# Substitutions in a minibinder against glyoxalase

The target is glyoxalase: MDIKLELVAVPVTDVDRAKAFYERVGFHADHDVTVSEEIRFVQLTPPGSACSIALGKGLTRMAPGSLDNMQVVVEDIEEAHADLRARGIEVTEIMDMPWGSFVYFSDPDGNGWAVQQTKPRTAR

The starting minibinder is: SRLHRLMAALRFREFLEMLSAAADNRSLDGFQEIIDRVDSAGLEPNDARFLKNASRMIAGRIARE

Folding the sequences together gives this model.
Amino acid sequence: MDIKLELVAVPVTDVDRAKAFYERVGFHADHDVTVSEEIRFVQLTPPGSACSIALGKGLTRMAPGSLDNMQVVVEDIEEAHADLRARGIEVTEIMDMPWGSFVYFSDPDGNGWAVQQTKPRTAR
Amino acid sequence: SRLHRLMAALRFREFLEMLSAAADNRSLDGFQEIIDRVDSAGLEPNDARFLKNASRMIAGRIARE
């Protein structure tokens, strides 16, 4: 049985602020629709990902900011680190572990993300 | 073609109205009708994907309440 993660709701307090943040990170805003007075649905897709996130109103019972360690993969962590900093995203320094290299950031509500390089980092 | 793209955009807007109506009425059948029809409606693939994702997530919330 093939199982694919399709969509993850990210709980936020201010949908406009969160949308702008994820666009600044580089996610594509696929659609932003006010479905009803109680429901807004914003779908954003990371570049090269088949999985999307949903921001909005009325989408989830999760407390805003309660997601931790949403993990994405890049080919080059040094390039990603520099690019995120250039976009004004507050990111950690690169952390090298035996299993990979990581940088971390949080959205304005505190939802946490990890960026991992899957290939060994070139020694400096 | 340009005509197919225009027709796809008009159909997408029609489905957005159906989505709003299903949400306003809290109608699980309304969401299911969208899900059943979007793949054969001549929509752009990303638009059909969005409509299914929105319908499934919202309907799922309502059904579990």

All structures and binding effects described here are computed predictions, and none has been measured.

## Design 1: Glu17Pro/Asp24Glu

Glu17Pro/Asp24Glu is a probable improvement in binding over the starting sequence. Both positions lie in the binder's helix 1. Residue 17 has no lasting target contact before or after, and residue 24 only grazes target Ser36, even as the longer glutamate. Proline usually strains a helix, and the contacts leave the gain unexplained. This design becomes the parent, the best so far, on which further substitutions are made and judged.

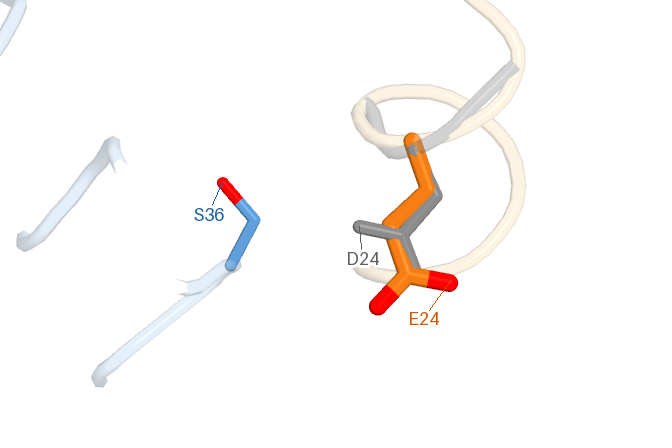
Asp24Glu beside target Ser36, with the old side chain gray, the new one orange and the target blue. Only one of the repeated predictions is pictured each time, with dashes for its possible hydrogen bonds; the text counts only contacts that most of the models share.

## Design 2: Phe12Ser/Arg61Trp

With Phe12Ser/Arg61Trp in place, the binder is predicted to fall far short of the parent, and it cannot be placed reliably on the target. In the parent, Phe12 rests against target His31, a contact serine is probably too small to keep. Binder Arg61, in helix 3, lies along target Leu59 and Thr60, near the target's own Arg61. Tryptophan removes that charge repulsion but adds rigid bulk. Either substitution could be responsible, and both are dropped.

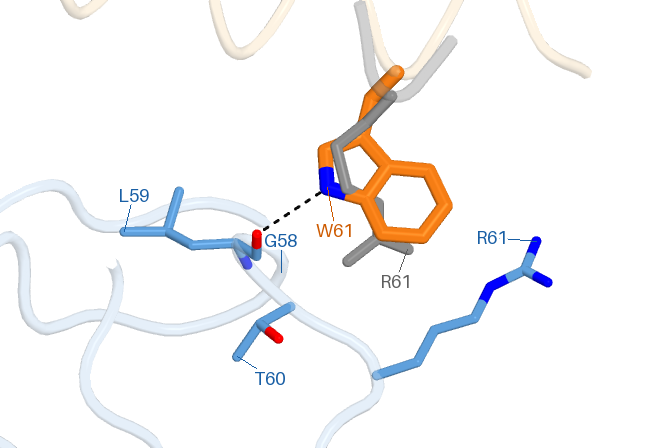
Binder Arg61Trp with target Gly58, Leu59, Thr60 and Arg61.

## Design 3: Leu19Met/Asp47Asn/Ala54Val/Glu65Asn

With Leu19Met/Asp47Asn/Ala54Val/Glu65Asn applied, predicted binding is greatly reduced. Leu19 sits against target Val35, whereas methionine only brushes Val33 and Val35. Asn47 keeps the hydrogen bond to target His31, Val54 still meets target Phe41, and residue 65 remains marginal. Looser packing at 19, lost negative charges or crowding by the branched valine might each contribute. The parent stays.

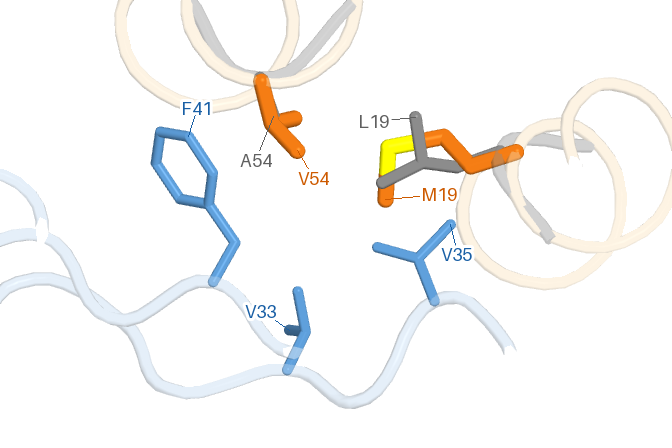
Ala54Val and Leu19Met with target Val33, Val35 and Phe41.

## Design 4: Ser20Lys/Glu24Lys/Arg49Tyr/Asn53Pro

Ser20Lys/Glu24Lys/Arg49Tyr/Asn53Pro is a probable severe impairment, leaving no trustworthy model of the complex. In the parent, Ser20 hydrogen-bonds to the backbone of target Val35. Arg49 forms a salt bridge with target Glu6 and hydrogen bonds to Ser52 and the backbones of Glu6 and Ala50, while Asn53 bonds to target Glu6 and Gln43. The replacements are unlikely to reproduce this network, and proline may also distort helix 3. All four are discarded.

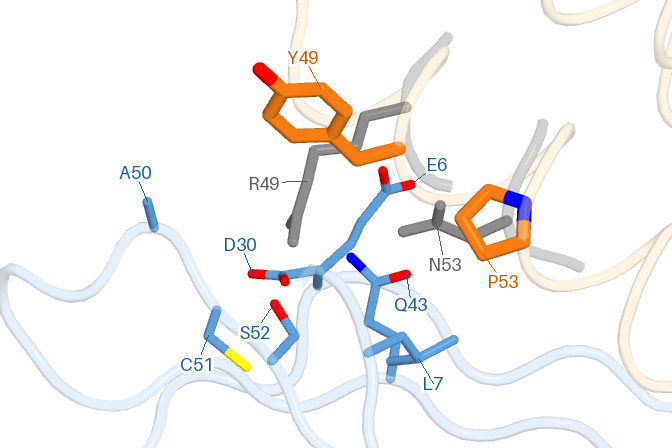
Arg49Tyr and Asn53Pro with target residues including Glu6, Gln43, Ala50 and Ser52.

## Design 5: Pro17Glu/Asn46Gly/Ile62Phe/Glu65Asp

With Pro17Glu/Asn46Gly/Ile62Phe/Glu65Asp in place, the binder appears to match the parent in predicted binding. Phe62, in helix 3, reaches target Ile39, which isoleucine did not. Residues 17 and 46 stay clear of the target, and Asp65, like glutamate, only skims target Arg61. The added hydrophobic contact may be too small to matter, or offset by the other substitutions. The parent is kept.

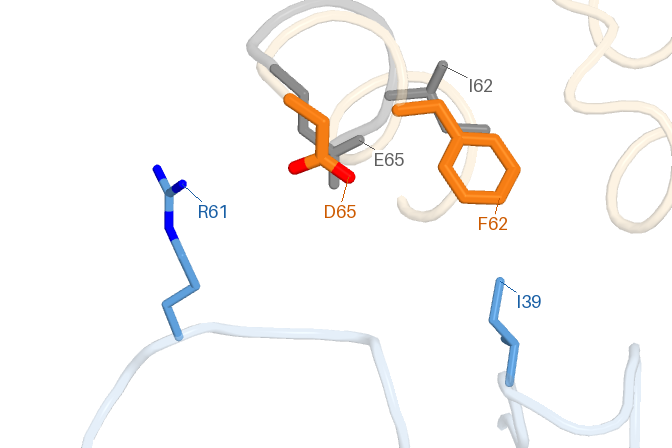
Glu65Asp and Ile62Phe with target Ile39 and Arg61.

## Design 6: Phe12Tyr/Ser20Val/Met57Tyr/Ile58Tyr

With Phe12Tyr/Ser20Val/Met57Tyr/Ile58Tyr applied, binding is expected to drop sharply, and no dependable bound arrangement emerges. In the parent's helix 3, Met57 contacts target Leu7 and Phe41, and Ile58 nestles among Val35, Ile39 and Phe41. Tyrosines may be too large and polar for this hydrophobic strand surface. Valine also lacks the hydroxyl with which Ser20 can bond to the target backbone. Nothing is carried forward.

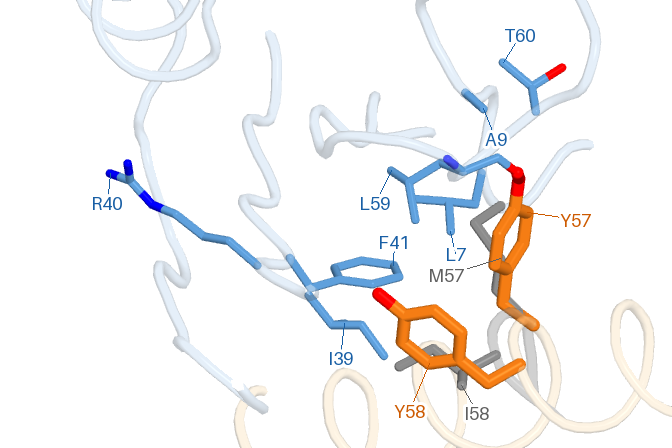
Met57Tyr and Ile58Tyr with target residues including Leu7, Ala9, Ile39 and Phe41.

## Design 7: Leu10Arg/Arg13Glu/Glu44Met/Ile62Phe

Leu10Arg/Arg13Glu/Glu44Met/Ile62Phe is a probable improvement. Phe62 again lays its ring against target Ile39, while residues 10 and 13 in helix 1 and 44 in a loop make no persistent target contact before or after. Crediting the ring is tempting, but design 5 had it without a net gain, so the rearranged charges may matter too. This design becomes the parent.

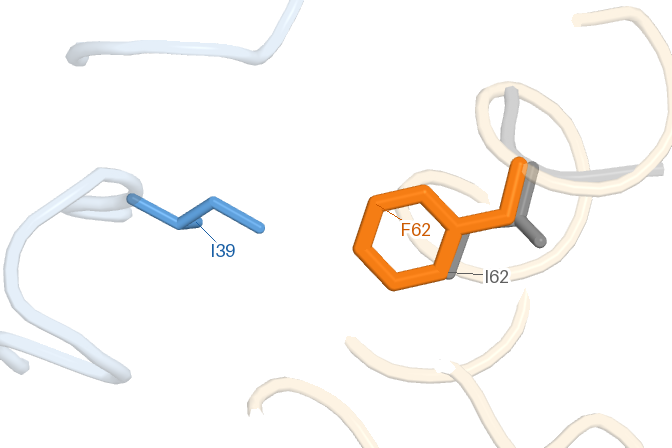
Ile62Phe beside target Ile39.

## Design 8: Leu19Ile/Ala23Val/Met57Glu/Ile58Leu

With Leu19Ile/Ala23Val/Met57Glu/Ile58Leu in place, the binder is predicted to bind much more weakly than the parent. Ile19 keeps target Val35 and Val23 now presses against it, but helix 3 loses ground. Glu57 retains target Phe41 while losing Leu7 and Ala9, Leu58 holds only Ile39, and Phe62 loses its Ile39 contact. A carboxylate on a hydrophobic patch is plausibly costly, as is the altered shape at 58. The set is dropped.

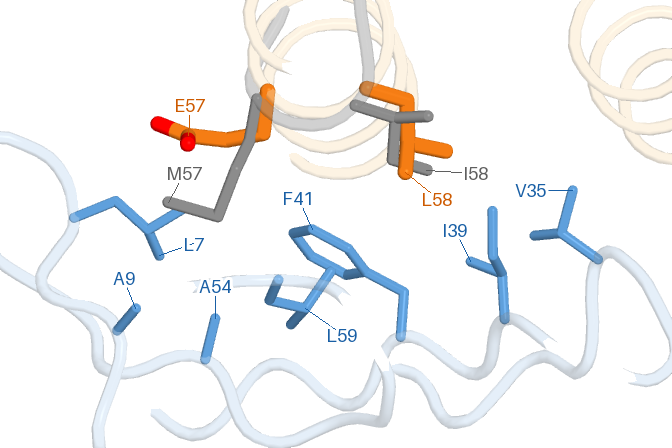
Met57Glu and Ile58Leu with target residues including Leu7, Ala9, Val35, Ile39 and Phe41.

## Design 9: Phe12Tyr/Leu19Lys/Ala23Gly/Ile58Met

With Phe12Tyr/Leu19Lys/Ala23Gly/Ile58Met applied, predicted binding falls steeply, and the binder's position becomes uncertain. In the parent, Leu19 and Ile58 both cover target Val35, with Ala23 at the fringe. Lysine would bring charge to that nonpolar spot, methionine is more flexible than isoleucine, and glycine tends to weaken helices. These possibilities cannot be separated from the added hydroxyl at 12. The parent stands.

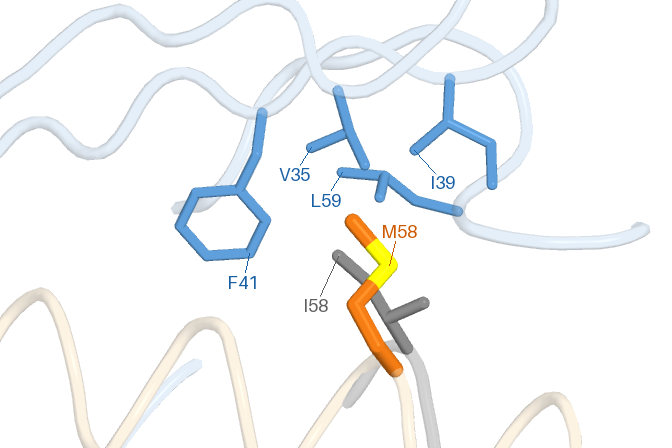
Ile58Met with target Val35, Ile39, Phe41 and Leu59.

## Design 10: Phe50His/Asn53Ser

Phe50His/Asn53Ser is a probable major impairment. Phe50, in helix 3, spans target His31, Val33, Phe41 and Gln43. Histidine hydrogen-bonds to His31 and Gln43 but gives up the hydrophobic Val33 and Phe41. The shorter Ser53 loses asparagine's bonds to target Glu6 and Gln43. Binder Asp47 also loses its hydrogen bond, and Arg49 its bonds to the target backbone. New contacts, including some from helix 1, apparently cannot compensate, and the pair is discarded.

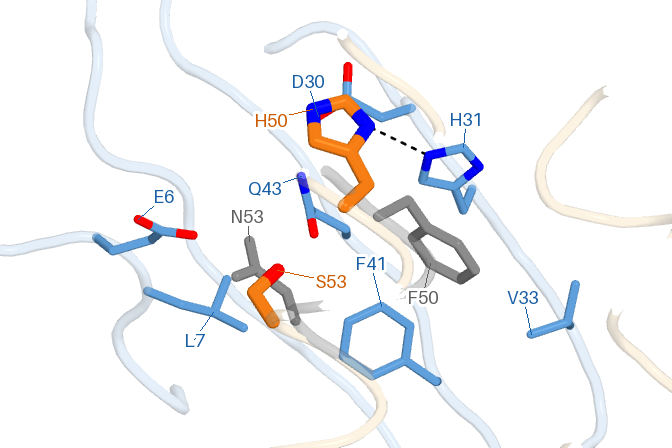
Phe50His and Asn53Ser with target residues including Glu6, His31, Val33, Phe41 and Gln43.

## Design 11: Leu16Ile/Arg49Asn

With Leu16Ile/Arg49Asn in place, the binder is expected to underperform the parent. Ile16, in helix 1, preserves leucine's contact with target Val33. Asn49 hydrogen-bonds to target Glu6 and Gln43, but the short, neutral side chain forfeits the salt bridge and the bonds to Ser52 and the target backbone. That loss is the likelier cause, though it is not isolated. Neither substitution is kept.

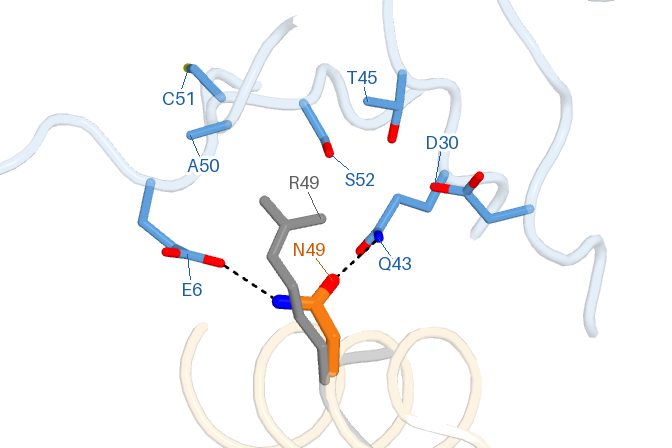
Arg49Asn with target residues including Glu6, Gln43, Ala50 and Ser52.

## Design 12: Leu6Ile/Val38Ala/Asn46Gly/Glu65Asp

With Leu6Ile/Val38Ala/Asn46Gly/Glu65Asp applied, binding is presumably maintained, as modelled. Binder positions 6, 38 and 46, each in a different helix, do not engage the target. At the binder's end, Asp65 turns a glancing contact with target Arg61 into a salt bridge. Such pairs often add little when exposed to water, which may apply here. The parent is unchanged.

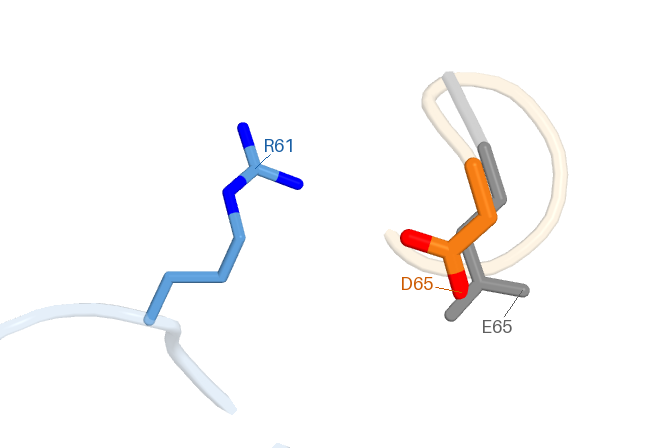
Glu65Asp beside target Arg61.

## Design 13: Phe12Tyr/Phe50Leu

Phe12Tyr/Phe50Leu is a probable large impairment. Tyr12 still leans on target His31. Leu50 meets target Asp30, His31 and Gln43 but, like histidine earlier, misses Val33 and Phe41, and binder Ile58 loses Phe41 as well. This suggests that position 50 needs phenylalanine's size as well as its nonpolar character, although Tyr12 may share the cost. Both are dropped.

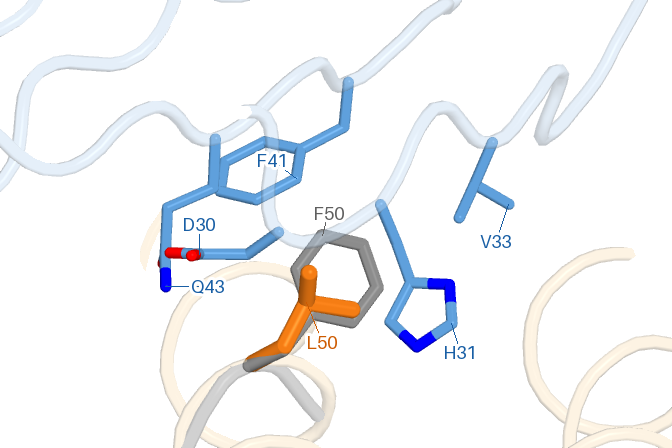
Phe50Leu with target Asp30, His31, Val33, Phe41 and Gln43.

## Design 14: Arg49Phe/Glu65Ala

With Arg49Phe/Glu65Ala in place, the binder is predicted to trail the parent by a wide margin. Phe49 lies against target Glu6, Gln43 and Ser52 but offers neither charge nor side-chain hydrogen bonds. Binder Asn53 loses its bond to Gln43, Ala65 leaves the target, and binder Arg64 comes near the like-charged target Arg61. A new bond from binder Asn46 to target Asp30 seems insufficient to replace arginine's network. The parent remains.

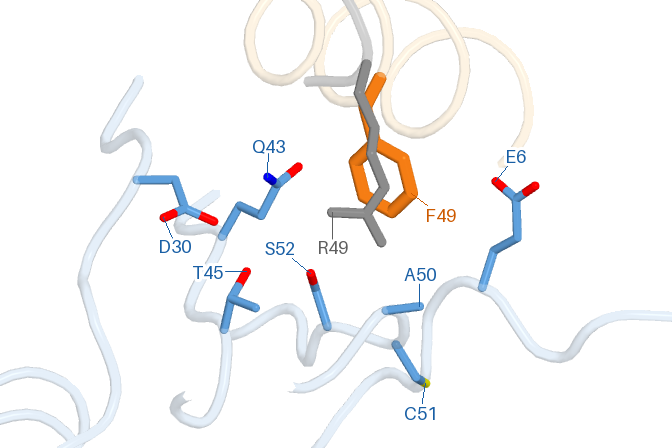
Arg49Phe with target residues including Glu6, Asp30, Gln43 and Ser52.

## Design 15: Phe12Ile/Glu65Ser

With Phe12Ile/Glu65Ser applied, predicted binding is reduced. Ile12 still touches target His31, though perhaps less snugly than a flat ring. Ser65 loses glutamate's faint contact with target Arg61, along with its complementary charge. The contacts change too little to show which matters, and neither substitution is retained.

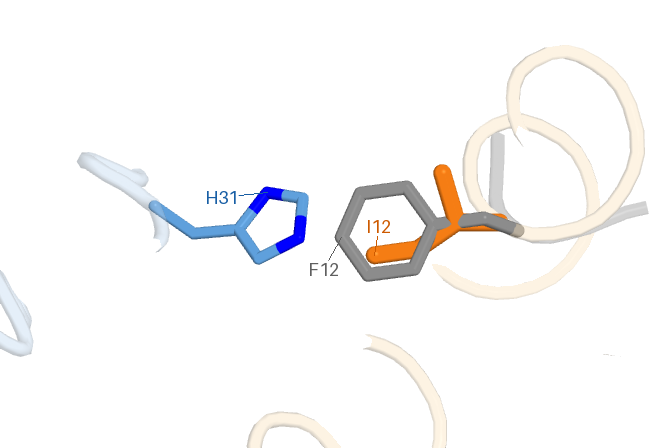
Phe12Ile beside target His31.

## Design 16: Glu33Asp/Ala59Lys

Glu33Asp/Ala59Lys is a probable improvement. Neither binder residue 33, in helix 2, nor 59, in helix 3, has a stable target contact before or after. An effect on the binder's fold or overall charge is possible, but the interface offers no explanation. Both substitutions are kept.

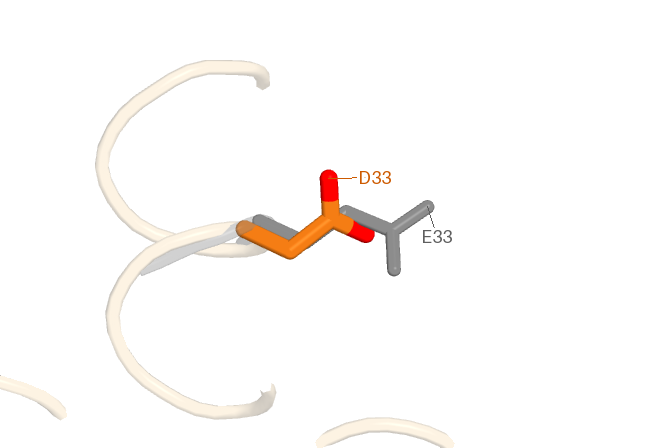
Glu33Asp, with no target residue near enough to be drawn.

## What the target wants from a binder

The best design overall is design 16: SRLHRLMAARRFEEFLPMLSAAAENRSLDGFQDIIDRVDSAGLMPNDARFLKNASRMIKGRFARE

It carries Leu10Arg/Arg13Glu/Glu17Pro/Asp24Glu/Glu33Asp/Glu44Met/Ala59Lys/Ile62Phe and is predicted to bind far better than the starting sequence. Its confidently modelled interface also includes a salt bridge from binder Arg26 to target Glu38 and a hydrogen bond from binder Arg61 to the backbone of target Gly58.

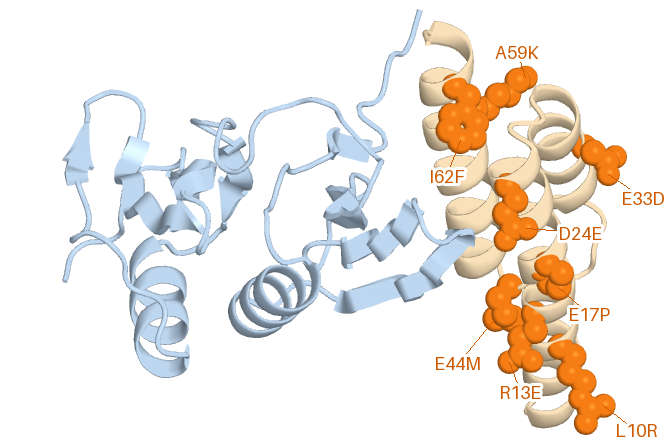
The final complex, with the target pale blue, the binder pale orange and side chains that differ from the start as orange spheres.

Because substitutions came in groups, each preference is an inference. The predictions favor covering the target's hydrophobic strands with well-fitted nonpolar side chains from helix 3: Phe50 on Val33 and Phe41, a small Ala54 on Phe41, Met57 on Leu7, Ala9 and Phe41, and Ile58 on Val35, Ile39 and Phe41, with Phe62 a compatible addition at Ile39. From helix 1, they favor an unmodified phenyl ring at 12 against target His31, and leucines at 16 and 19 against Val33 and Val35.

On the polar side, they favor a long, positive hydrogen-bond donor, Arg49, at target Glu6, and the Asn53 amide bridging Glu6 and Gln43. The binder's Asp47 bonds to target His31, and its Ser20 to the Val35 backbone.

The predictions disfavor charge or extra bulk on the hydrophobic patch, smaller side chains at 50, and neutral ones at 49. Every predicted gain comes from leaving this core intact and varying positions at its edge or away from the target.